A tryptophan on a β-strand is the landmark of this site on a bacterial divalent cation tolerance protein. The site also takes in two tyrosines, several glutamates, and a helical surface leading into a loop. Our binder is a nanobody.

Target sequence: MTAIAVVTTVGSKKEARTMARALVEAKLAACAQISRIESVYAWKGRIEHGKEYRLLFKTTAEQYDAVESAIRGLHSYELPAIHAFAFERVSAPYADWIESSTR

Starting nanobody: QLQLVESGGGLVQPGGSLRLSCEASGFAVSTNNMGWYRQAPGKQRELVAYILKMGVTDYADSVKGRFTISRDNAKNTVYLQMNSLRPEDTAIYYCAKLTIFMPRIRADYWGKGTPVTVSS

This is the structural model for those sequences.
């Protein structure tokens, strides 16, 4: 069993809170962390700036496909950023809690 | 072929209420981001309310607390309930299907618009 973080970005705090609650209530993630971020990107030949919210879901590698599917079903973006990374090291009690809090 | 048809506009006195309807065809409102824009005479079209496919809603500051966006998925229809109307709410109101690329919101398709006049 491998604990992982799955990351996505949404356009508003309301969206972030709604998605976070949905995934934690469904036991797709043990918790969700929300942070306000600033984004810089190209759009129609111009460099644009925006405020967004990053969600970090703590879950298991076994749940990745279900987590991605849930995010896609809720997400409002045409091309949502969704990616994961494994914890190189994680304390065993914390990893155990992540596993026991997810399906 | 995608279509958006607005209705429910008209003349109303200040303080009054109207409910605008937007019937969609060619796509499901339940799986899309939808919004209402308005354009007052001599002004740029502005987004006043939106509802995202996950059901999250938001509003322009000028209409918060007075306007409510909602949808009826069975009728494939989006509504804008407008209460406590003011003369500055006078505009042509447009329903739109939205695409969001990163935080930027764009209207993909527009309705023909329904005029709303708020005057004594």
């Amino acid at each position: 069993m491998t604990a992982i973080a799955v990351v996505t970005t949404v356009g508003s705090k309301k969206e972030a809170r709604t998605m976070a609650r949905a995934l934690v209530e469904a036991k797709l993630a043990a918790c969700a962390q929300i942070s306000r971020i600033e984004s810089v990107y190209a759009w129609k030949g111009r460099i644009e700036h925006g405020k967004e919210y990053r969600l970090l879901f703590k879950t298991t590698a076994e749940q990745y496909d279900a987590v991605e599917s849930a995010i896609r079903g809720l997400h409002s973006y045409e091309l949502p950023a969704i990616h994961a990374f494994a914890f190189e090291r994680v304390s065993a009690p914390y990893a155990d809690w992540i596993e026991s809090s997810t399906r | 072929q995608l279509q958006l048809v607005e209705s429910g506009g008209g003349l109303v006195q200040p303080g009054g209420s109207l409910r605008l309807s937007c019937e969609a065809s060619g796509f499901a409102v339940s799986t899309n981001n939808m919004g209402w824009y308005r354009q007052a005479p001599g002004k740029q079209r502005e987004l006043v309310a939106y509802i995202l496919k996950m059901g999250v809603t938001d509003y322009a500051d000028s209409v918060k607390g007075r306007f409510t966006i909602s949808r009826d998925n069975a009728k494939n229809t989006v509504y804008l309930q407008m209460n406590s109307l003011r003369p500055e709410d006078t505009a042509i109101y447009y329903c739109a299907k939205l695409t969001i690329f990163m935080p930027r919101i764009r209207a993909d398709y527009w309705g023909k618009g329904t005029p709303v006049t708020v005057s004594s």

Every structure and outcome here is a computational prediction, untested by experiment. Numbering is sequential along each chain rather than by an antibody scheme. The nanobody's CDR2 loop meets the target's helices, while CDR3 reaches the target's Tyr41 and Trp43. Each variant is compared with the parent sequence, meaning the best design so far.

Binder Thr57, in CDR2, hydrogen-bonds through its backbone to target Lys14. What does T57Y do?

Prediction: Computed binding is essentially unchanged, so threonine stays. Tyrosine keeps the same bond, probably because a backbone contact asks little of the side chain.

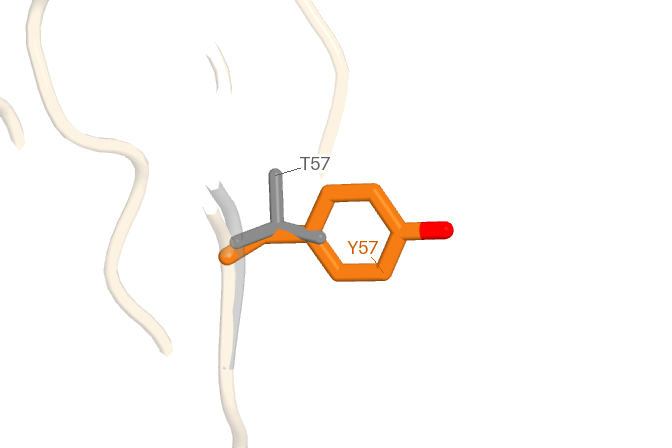
T57Y, with the old side chain gray and the new one orange; target residues, blue in other close-ups, are too distant to appear. Throughout, dashed lines are the polar contacts of just the one model drawn; a bond that most other predictions lack is treated as absent in the text.

Binder Arg106, in CDR3, sits near another positive charge, target Lys44. How does R106W fare?

Prediction: Expected affinity holds steady, and arginine remains. Tryptophan rests against target Trp43, and binder Phe101 reaches target Leu79. These contacts do not explain the lack of a gain.

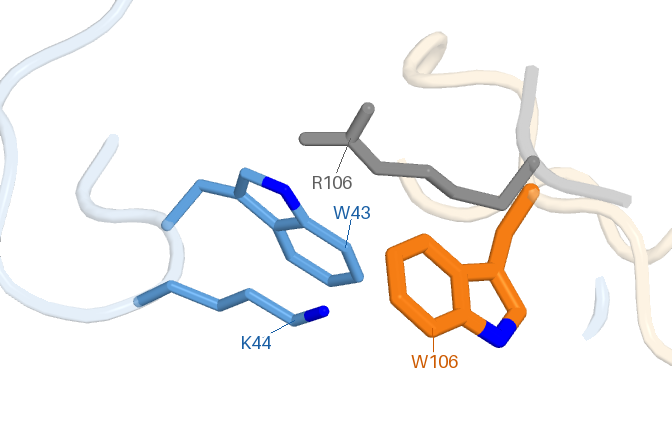
R106W beside target Trp43 and Lys44.

Binder Ile100, in CDR3, lies against target Tyr77 and shares a backbone hydrogen bond with Glu78. Does I100M matter?

Prediction: Modelled binding is about the same, so we keep isoleucine. Methionine preserves both contacts and adds target Ser76, while binder Lys53 meets target Leu74. Either hydrophobic side chain seems adequate.

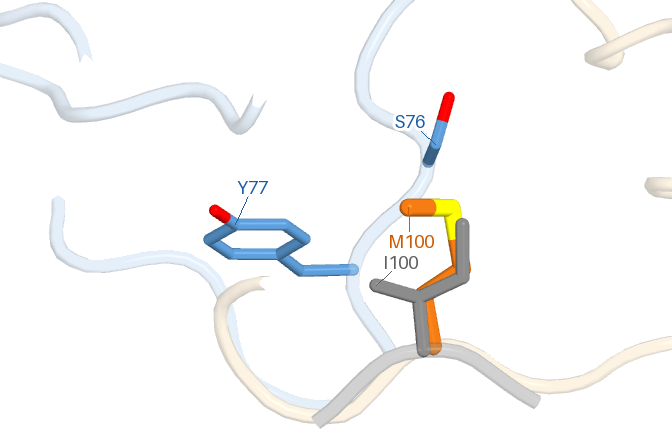
I100M with target Ser76 and Tyr77.

Binder Pro103, also in CDR3, touches target Tyr41. What follows from P103K?

Prediction: The replacement is predicted to strengthen binding and enters the parent sequence. Lysine contacts target Gly11 and Glu52, hydrogen-bonds to the backbone of Lys51, and bonds through its own backbone to Tyr77. Binder Arg106 also gains a salt bridge with target Glu78. A positive charge may suit this acidic neighbourhood, and losing proline may free the loop to adjust.

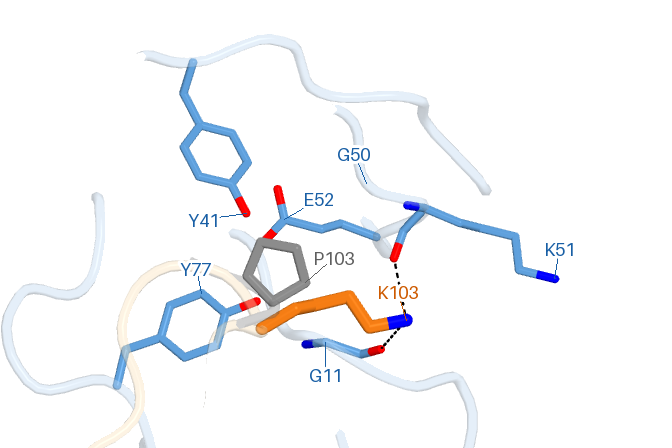
P103K among target Gly11, Tyr41, Lys51, Glu52 and Tyr77.

Back in CDR2, binder Met54 nestles against target Glu15, Thr18 and Leu74. What about M54T?

Prediction: Computed affinity falls sharply, and methionine stays. The variant cannot be placed reliably on the target, so its contacts are unknown. Short, branched threonine probably cannot span the same surface.

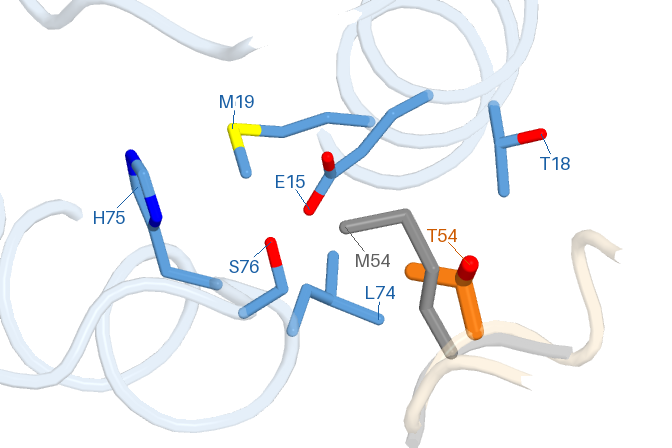
M54T near target Glu15, Thr18, Met19 and Leu74.

Binder Met102, in CDR3, meets target Tyr41 through packing and a backbone hydrogen bond. How does M102F compare?

Prediction: Expected binding hardly moves, and the parent sequence stands. Phenylalanine still touches target Tyr41 and makes a backbone bond to Tyr77. Binder Lys103 loses its own bond to that tyrosine and binder Arg106 its salt bridge, so gains and losses may cancel.

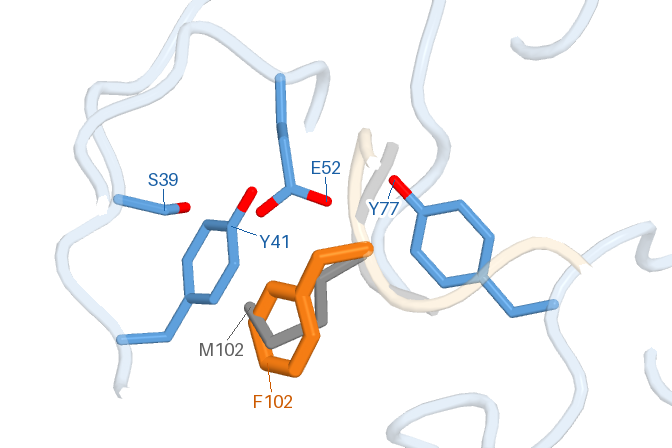
M102F with target Ser39, Tyr41, Glu52 and Tyr77.

Binder Lys53, in CDR2, hydrogen-bonds to the backbone of target Arg72 and His75 and lies along Leu74 and His75. What happens with K53E?

Prediction: This variant is expected to be a far weaker binder and is set aside. No dependable bound arrangement emerges. Backbone carbonyl oxygens at the end of a helix favor a positive partner, so they likely repel glutamate.

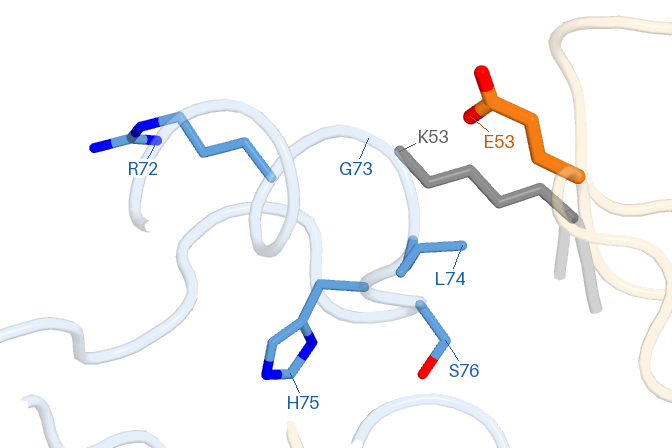
K53E beside the target stretch from Arg72 to Ser76.

And if K53L puts an uncharged side chain by that same target backbone?

Prediction: Modelled binding is reduced, so lysine stays. Leucine only grazes target Gly73, Leu74 and His75, although binder Met54 picks up target Met19. Hydrocarbon alone apparently cannot stand in for lysine's hydrogen bonds.

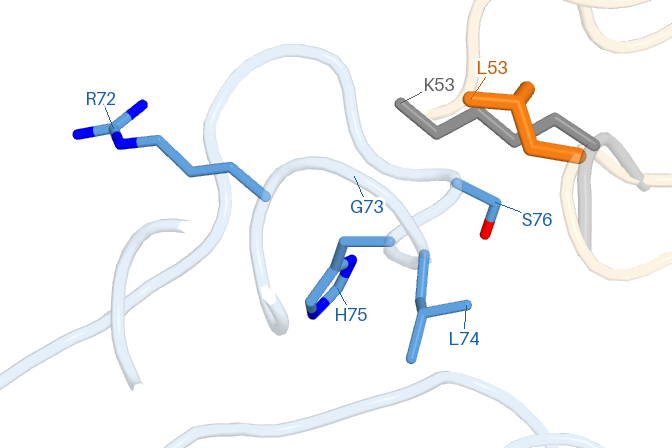
K53L with target Arg72, Gly73, Leu74 and His75.

Return to binder Met102, against target Tyr41. What does the smaller side chain of M102V bring?

Prediction: Computed affinity is about level, and the replacement is not kept. Valine touches target Tyr41 and Glu52 and bonds through its backbone to Tyr77, while binder Lys103 and Arg104 shed contacts. This looks like another even trade.

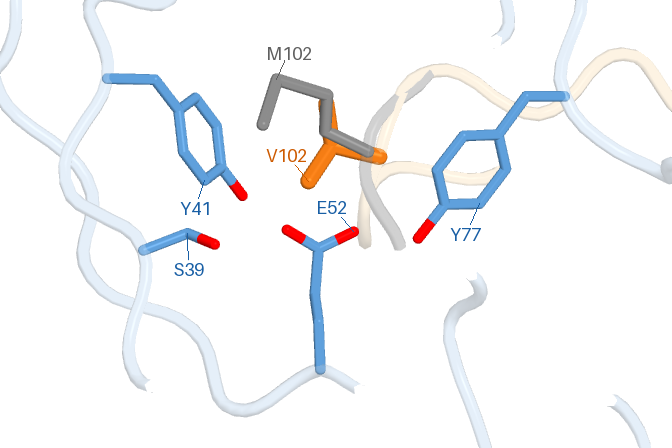
M102V amid target Ser39, Tyr41, Glu52 and Tyr77.

Binder Val56, in CDR2, leans on target Lys14 and Glu15. What do you expect of V56A?

Prediction: The replacement is predicted to weaken binding greatly, so valine remains. Alanine reaches only target Lys14. Trimming two methyl groups plausibly leaves a gap against the helix, though the penalty is large for so small a change in contacts.

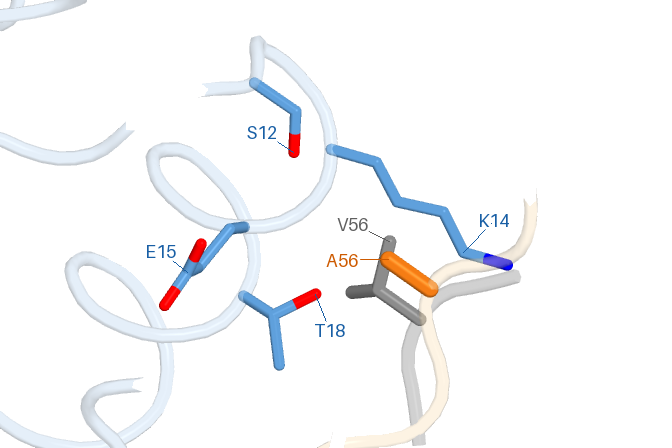
V56A next to target Ser12, Lys14, Glu15 and Thr18.

Suppose M54R puts a long, charged side chain where binder Met54 touches target Glu15, Thr18 and Leu74. What then?

Prediction: Expected affinity drops steeply, and we retain methionine. The model finds no trustworthy placement for this variant. Despite the nearby glutamate, burying a charge against target Leu74 may cost too much.

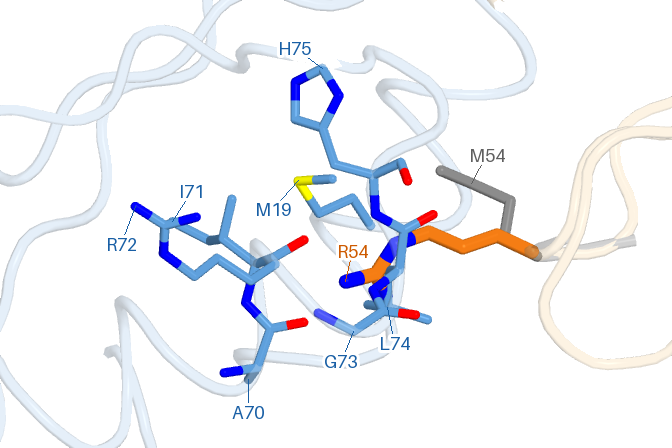
M54R laid onto the earlier design's pose, with target Met19 and Ala70 through His75.

Binder Arg104, in CDR3, contacts target Tyr41 and Trp43 and forms a salt bridge with Glu48. Where does R104H take us?

Prediction: Modelled binding is improved, and this variant becomes the parent sequence. Histidine touches all three target residues and hydrogen-bonds to Tyr41. The salt bridge goes, as does the backbone bond from binder Lys103 to target Tyr77. A compact polar ring seems to fit these aromatics well enough to outweigh both losses.

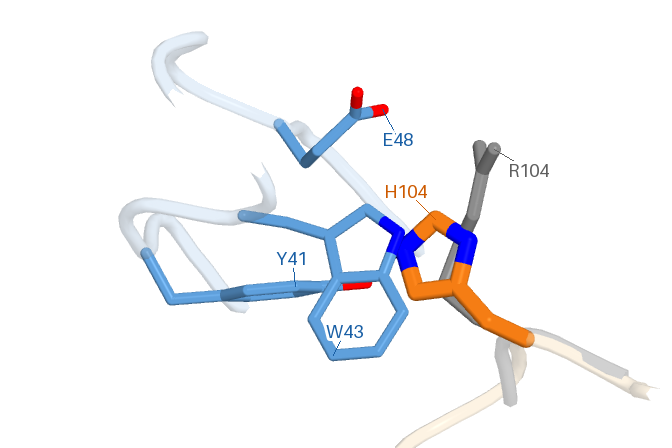
R104H with target Tyr41, Trp43 and Glu48.

In this parent sequence, binder Met102 simply rests on target Tyr41. What is the effect of M102R?

Prediction: Computed affinity rises, and arginine is carried forward. It lies against target Tyr41, Glu52 and Tyr77, hydrogen-bonds to Ser39 and forms a salt bridge with Glu52. Binder Lys103 leaves its earlier partners for a salt bridge with target Glu48 and a bond to the backbone of His49. The likely advantage is that each positive side chain now has its own glutamate.

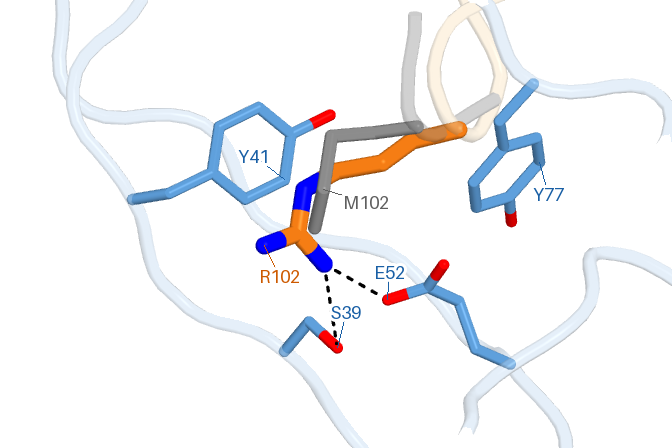
M102R among target Ser39, Tyr41, Glu52 and Tyr77.

Binder His104 still hydrogen-bonds to target Tyr41 and touches Trp43 and Glu48. With its neighbours rearranged, how does the reversal H104R fare?

Prediction: We expect a weaker binder, so histidine stays. Arginine touches target Trp43 and pairs with Glu48 but loses Tyr41, while binder Lys103 loses its salt bridge and binder Phe101 and Arg102 some packing. Positions 103 and 104 may be competing for one glutamate.

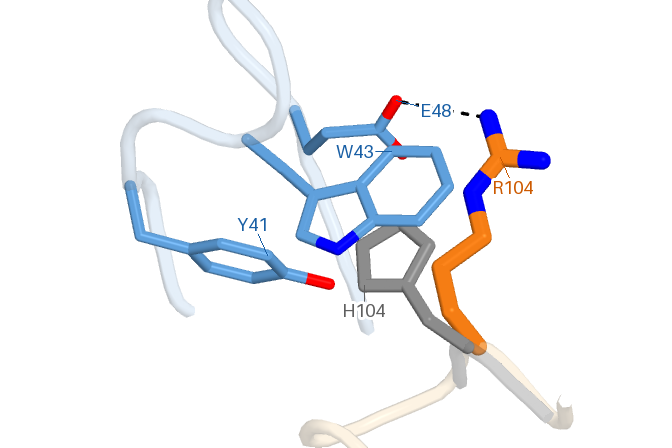
H104R beside target Tyr41, Trp43 and Glu48.

Binder Arg102 engages target Ser39, Glu52 and both tyrosines. What does R102W change?

Prediction: Modelled affinity falls, and arginine is retained. Tryptophan contacts target Tyr41 and Glu52 and makes a backbone bond to Tyr77, but lacks the salt bridge and the Ser39 bond. Binder Lys103 swings from target Glu48 back toward Glu52. Bulk seems no substitute for charge pairing here.

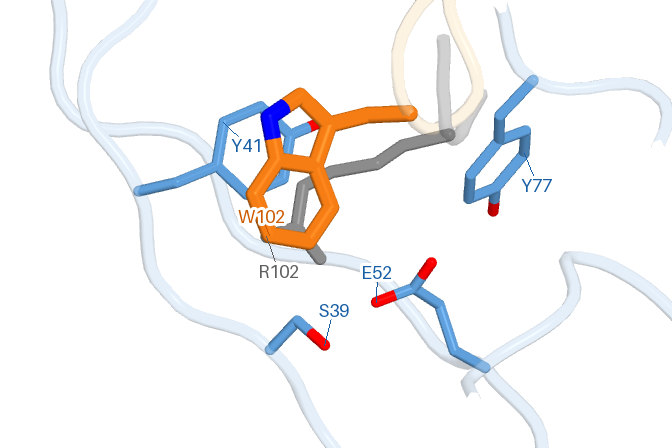
R102W with target Ser39, Tyr41, Glu52 and Tyr77.

How about M54Y, which sets an aromatic ring where binder Met54 meets target Glu15, Thr18 and Leu74?

Prediction: Computed binding is greatly reduced, leaving the parent sequence as it is. Tyrosine keeps only target Leu74. Together with threonine and arginine, it suggests that this spot needs a side chain that is at once long, flexible and nonpolar.

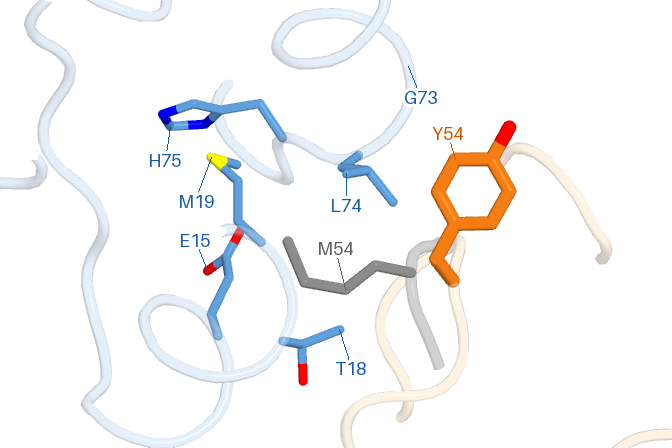
M54Y near target Glu15, Thr18, Met19 and Leu74.

The best design overall combines M102R, P103K and R104H, and is expected to be a far stronger binder than the starting nanobody, with a confidently modelled interface.

Final sequence: QLQLVESGGGLVQPGGSLRLSCEASGFAVSTNNMGWYRQAPGKQRELVAYILKMGVTDYADSVKGRFTISRDNAKNTVYLQMNSLRPEDTAIYYCAKLTIFRKHIRADYWGKGTPVTVSS

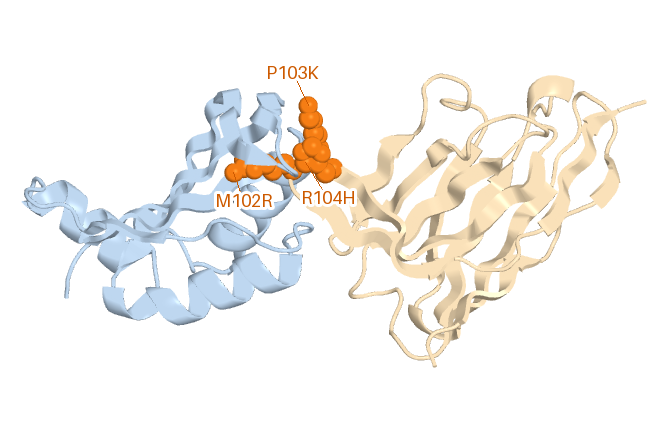
The whole final complex, with the target pale blue, the binder pale orange and the side chains that differ from the start as orange spheres.

So what does this target want from a binder? Against its helices, the predictions favor a closely fitted CDR2: Lys53 to donate hydrogen bonds to the target backbone, Met54 for flexible nonpolar packing, and Val56 to cover target Lys14 and Glu15. They disfavor an acidic or purely hydrophobic residue at 53, a short, charged or aromatic one at 54, and a smaller one at 56.

Along the strands, they favor positive charges in CDR3 with separate partners: binder Arg102 for target Glu52 and binder Lys103 for target Glu48, with the polar ring of binder His104 beside target Tyr41 and Trp43. Hydrophobic residues at 102 forgo that pairing, and arginine at 104 is best avoided. Binder positions 57, 100 and 106 each tolerate the one replacement tried, but added contact alone brings no predicted gain.